# Minibinder design against a Calocera cornea CENP-V/GFA domain protein

The target is a CENP-V/GFA domain-containing protein from the fungus Calocera cornea HHB12733, and the sequence used may cover just one domain. Its site spans a proline-rich N-terminal loop, neighbouring strands and loops, and a C-terminal region containing a helix.

Target sequence: MSANIPTEAPKPFEPLHGECTCGNIKYEVVAPPVGKPCLCHCNNCKRQTGSMFTSNVIVLRETLNITGKYKVWSRGDDGKGWSSLFCPECGTPICSFRDDRPDKAVVRIGTLDSRDLVRLEKPVLEMFCARKIGWPADVEGAAQFEEWPTRDDLSQVDGSASIT

Starting minibinder, 81 residues: QSPEEAKKAAELFRKSVKDPEKAAKRAGMSVETMKMLLRLAEEDPEKFMKALQAQFPKLKPEAIEKYIKYLGLSYPEILFQ

All structures and binding outcomes here are computed rather than measured. Each candidate makes one or two substitutions in the parent sequence, meaning the best binder so far, and is compared with it.

## Helix 6 and the target's proline-rich loop

The first candidate combines Y75T and I78V in binder helix 6. Tyr75 lies against the target's Leu125, Leu154, Val157 and Gly159, while Ile78 meets target Val34 and hydrogen-bonds through its backbone to Lys104. Predicted binding with this pair worsens sharply. The binder shifts, Thr75 finds no stable partner, and Val78 moves to target Leu154. Smaller side chains probably underfill this nonpolar surface, though neither substitution can be blamed individually.

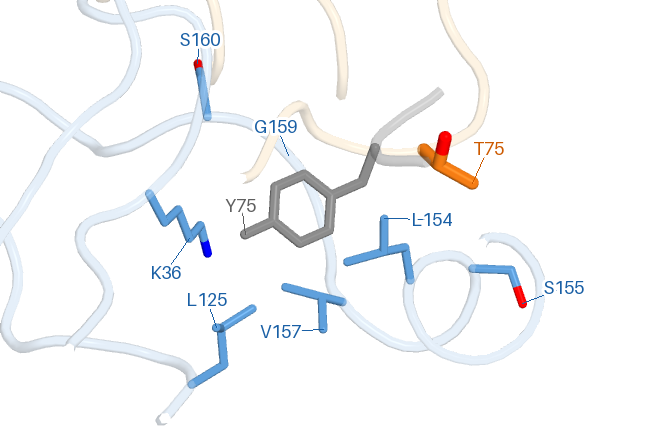
Y75T near target Leu125, Leu154 and Val157, with the old side chain in gray, the new in orange and target residues in blue. Dashes in these pictures mark polar contacts in a single prediction; some don't hold up in repeat predictions, and the text doesn't count them.

Next come G28A and Q55L. Binder Gly28, in a loop, only grazes target Pro32 and Ile163; Gln55, in helix 4, hydrogen-bonds to the target backbone at Lys11 and Phe13. One would expect this variant to bind more tightly than its parent. Ala28 reaches target Phe13, while Leu55 trades the Lys11 bond for contact with Pro10 and keeps the backbone bond to Phe13. Added nonpolar contact may explain the gain, which belongs to the pair. Both substitutions enter the parent sequence.

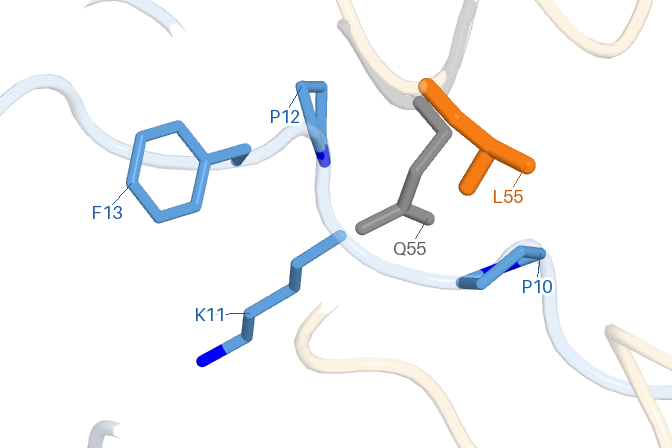
Q55L beside target Pro10, Lys11, Pro12 and Phe13.

## Helices 5 and 6

Y67L replaces a helix 5 tyrosine resting on target Ala31 and Leu60. With Y67L in place, predicted binding falls steeply. Leu67 touches the same residues, so those contacts alone do not explain the drop. Binder Ala28 and Thr33 lose their hold on target Phe13 and Pro10, suggesting that the ring helps seat the wider interface.

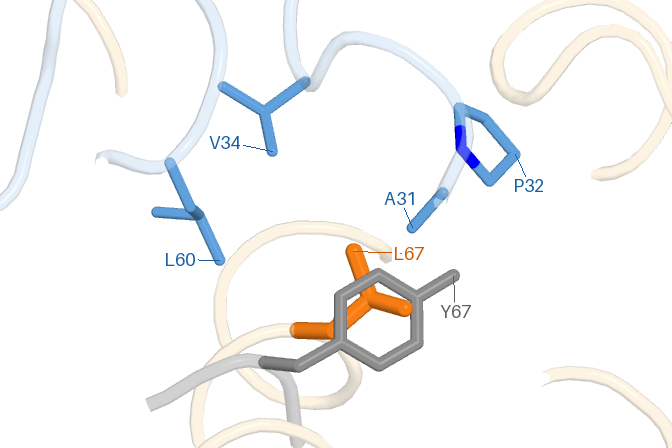
Y67L with target Ala31, Pro32, Val34 and Leu60.

E62V alters the binder's Glu62, in helix 5, which only brushes the target's identically numbered Glu62. The substitution is expected to leave the complex about as stable as before. Valine is equally peripheral, so removing the like charge apparently matters little. The parent sequence keeps glutamate.

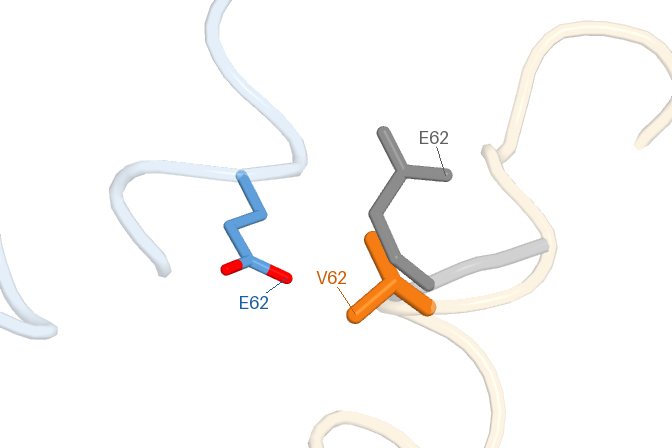
Binder substitution E62V opposite the target's Glu62.

L79F enlarges a helix 6 leucine that touches target Ile58 and Leu154. This variant is predicted to perform better than the parent sequence. Phe79 gives up Ile58 but keeps Leu154, reaches Met127, Trp148 and Pro149, and forms a backbone hydrogen bond to Lys104. Binder Pro76 and Phe80 also gain contact with target Ser155 and Trp148, respectively. The ring probably fills this hydrophobic patch more completely, and L79F is adopted.

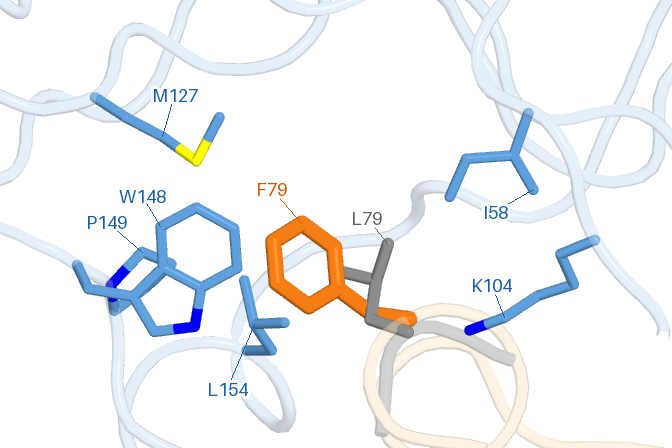
L79F among target Ile58, Met127, Trp148, Pro149 and Leu154.

F80Q changes the adjacent binder residue, whose ring lies across target Trp148, Thr150, Arg151 and Leu154. The predicted outcome is a large loss of affinity. Gln80 only skims that surface, and binder Tyr75 and Tyr70 lose target Leu125 and Lys104, respectively. A flexible amide seems a poor replacement for a broad nonpolar face.

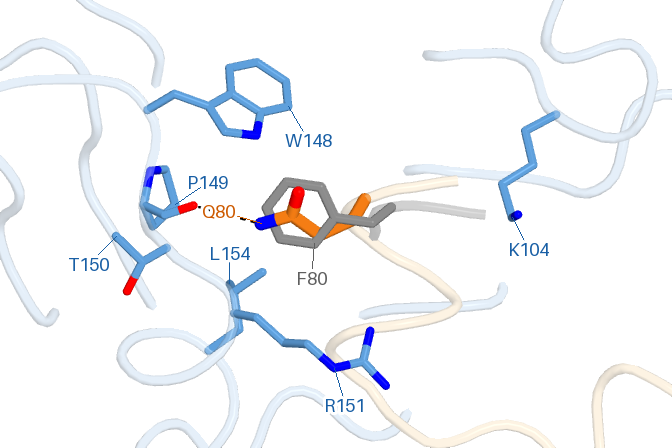
F80Q facing target Trp148, Thr150, Arg151 and Leu154.

## Helix 4, helix 5 and the target's C-terminal loop

L55Y replaces the binder leucine that touches target Pro10 and shares a backbone hydrogen bond with Phe13. Modelled binding with L55Y holds. Tyr55 keeps that bond but lies along target Lys11, Pro12 and Phe13 in place of Pro10, apparently an even exchange. Leucine stays.

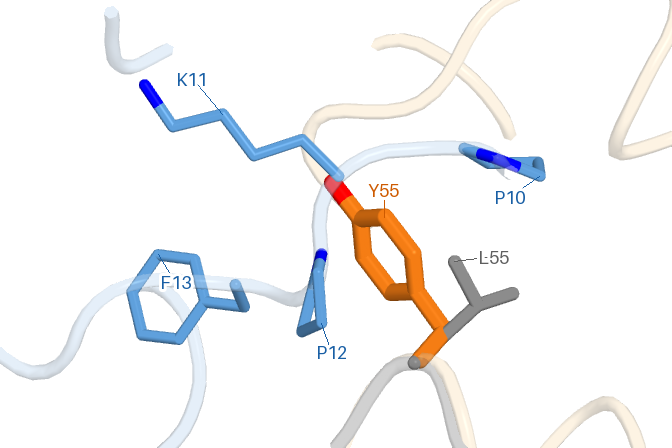
L55Y along the target loop from Pro10 to Phe13.

Another candidate pairs A54K with Y70H. Binder Ala54, in helix 4, scarcely meets target Pro12, while Tyr70, in helix 5, contacts Val34, Leu60, Asp103 and Lys104. One would expect this variant to bind about as tightly as its parent. Lys54 remains marginal. His70 loses Asp103, keeps the other contacts and hydrogen-bonds to target Lys104, while binder Phe79 loses its bond to that lysine. These changes may offset each other, and neither substitution is kept.

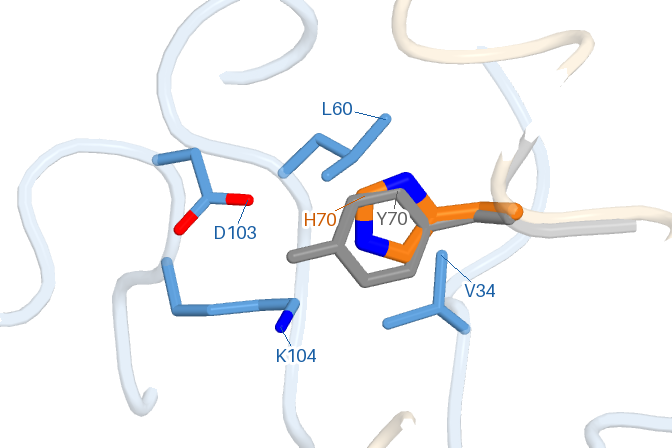
Y70H with target Val34, Leu60, Asp103 and Lys104.

R26A shortens an arginine in binder helix 2 that leans on target Ser160. With R26A in place, predicted binding rises. Ala26 sits against target Ala161, and binder Tyr70 gains a hydrogen bond to target Asp103. A methyl group may suit this loop of small residues better than a long charged chain, although the contacts leave the cause uncertain. R26A joins the parent sequence.

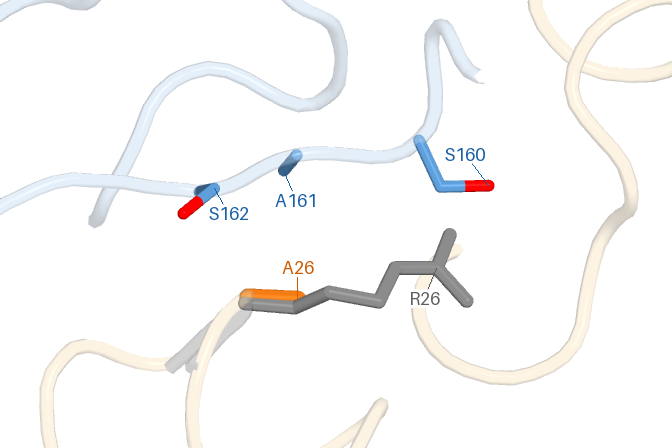
R26A beside target Ser160, Ala161 and Ser162.

## The binder's C-terminus and position 55

I78L is tried together with F80Q. Binder Ile78 meets target Val34 and Lys104 as before; Phe80 covers Trp148, Thr150, Arg151 and Leu154 and bonds through its backbone to Arg101. The pair is expected to weaken the complex greatly. Leu78 preserves isoleucine's contacts, but Gln80 retains only Arg151, and the salt bridge from binder Lys66 to target Asp103 disappears. F80Q was very costly alone, so it is the likelier cause.

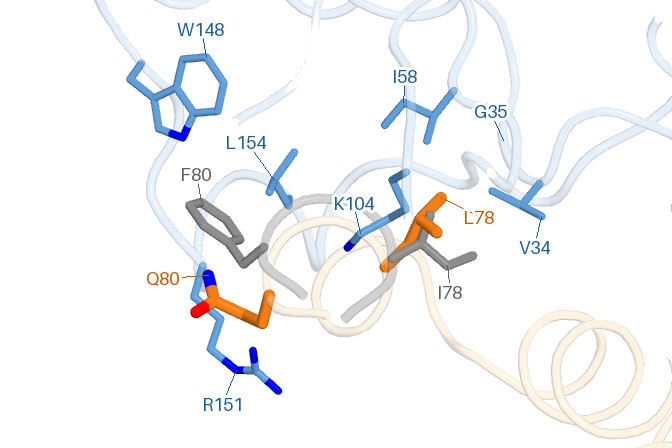
F80Q and I78L with target Val34, Lys104, Trp148, Arg151 and Leu154.

L55F again replaces the binder leucine beside target Pro10. This variant is predicted to perform on par with the parent sequence and is not adopted. Phe55 spans target Pro10 through Phe13 and keeps the backbone bond, while binder Tyr67 loses target Pro32. Wider coverage of this loop seems to bring no net benefit.

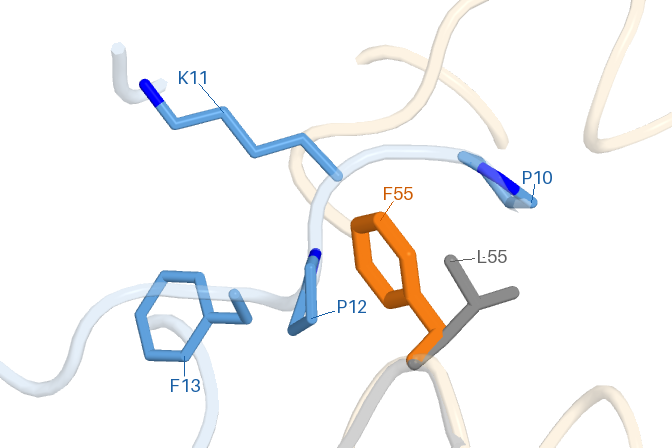
L55F against target Pro10, Lys11, Pro12 and Phe13.

L55R puts a charge in place of the same Pro10-facing leucine. The prediction is essentially no change in affinity, so leucine remains. Arg55 touches target Pro10 and Phe13 and hydrogen-bonds to the Lys11 backbone, while binder Tyr67 again loses Pro32. Every residue tried here keeps the backbone bond to Phe13, which may explain the tolerance.

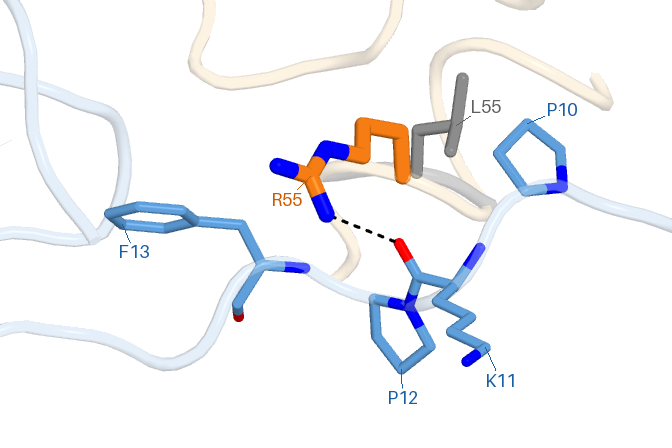
L55R next to the target's Pro10 to Phe13 segment.

## Helix 6 and the target's Glu28 strand

P76F replaces a binder helix 6 proline nestled against target Leu154 and Ser155. Predicted binding with P76F worsens greatly. Phe76 leaves Ser155 and contacts Thr150, Arg151 and Leu154, while binder Phe79 and Tyr70 lose their links to target Lys104 and Asp103, respectively. The bulkier ring may displace its neighbours, or the helix may need proline's rigidity.

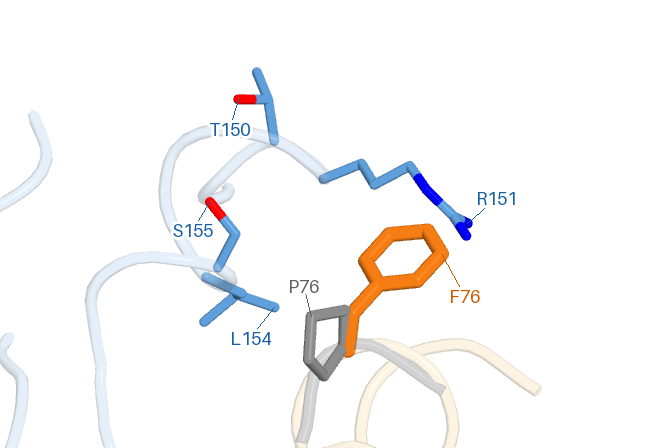
P76F near target Thr150, Arg151, Leu154 and Ser155.

K58I removes a binder loop lysine that forms a salt bridge with target Glu28 and rests on Val30. One would expect this variant to bind far more weakly than its parent. It cannot be placed reliably on the target, so its contacts are unknown. Isoleucine cannot pair with glutamate, and losing that pairing is a plausible cause.

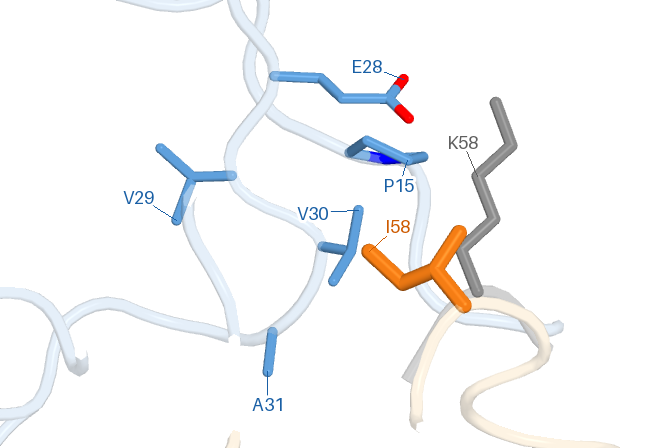
K58I, laid onto the earlier design's pose, near target Glu28 and Val30.

Y75D and F80Y change both ends of the binder's helix 6 contact. Tyr75 lies on target Leu125, Leu154, Val157 and Gly159, and Phe80 on Trp148, Thr150, Arg151 and Leu154. With both substitutions in place, predicted binding falls steeply. Asp75 makes only glancing contact. Tyr80 loses target Trp148 and the Arg101 bond but hydrogen-bonds to the Pro149 backbone. A short acid probably suits the nonpolar patch poorly, though the two effects cannot be separated.

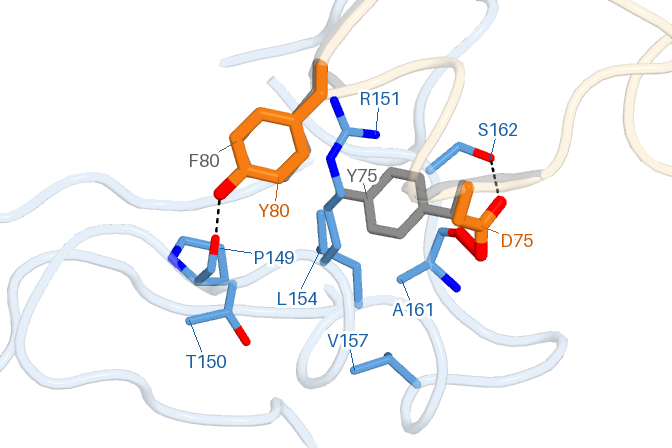
F80Y and Y75D with target Pro149, Thr150, Arg151, Leu154 and Val157.

## The complete interface

The best design carries R26A, G28A, Q55L and L79F. Its interface is modelled with confidence, and it is predicted to bind far better than the starting minibinder.

Final sequence: QSPEEAKKAAELFRKSVKDPEKAAKAAAMSVETMKMLLRLAEEDPEKFMKALQALFPKLKPEAIEKYIKYLGLSYPEIFFQ

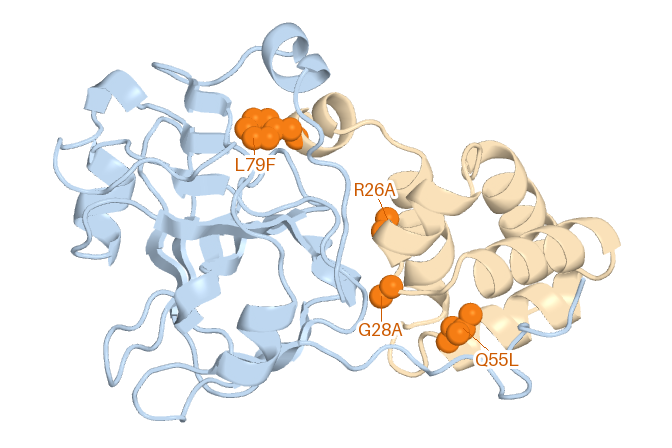
The final complex, with the target pale blue, the binder pale orange and side chains that differ from the start as orange spheres.

## What the target wants

The predictions favor aromatic coverage of the target surface around Trp148 and Leu154, with phenylalanines at binder positions 79 and 80 and a compact proline at 76. Binder Tyr75 also appears important, although it was only changed alongside other residues. Elsewhere they favor tyrosine at 67 over target Ala31 and Leu60, lysine at 58 opposite target Glu28, and alanine at 26 beside target Ala161.

Binder Ala28 and Leu55 are favored as a pair. Position 55 also accepts aromatic residues or arginine, with its backbone bond to target Phe13 intact, and position 62 tolerates valine. The predictions argue against glutamine at 80, phenylalanine at 76, leucine at 67, isoleucine at 58 and, less certainly, small polar residues at 75.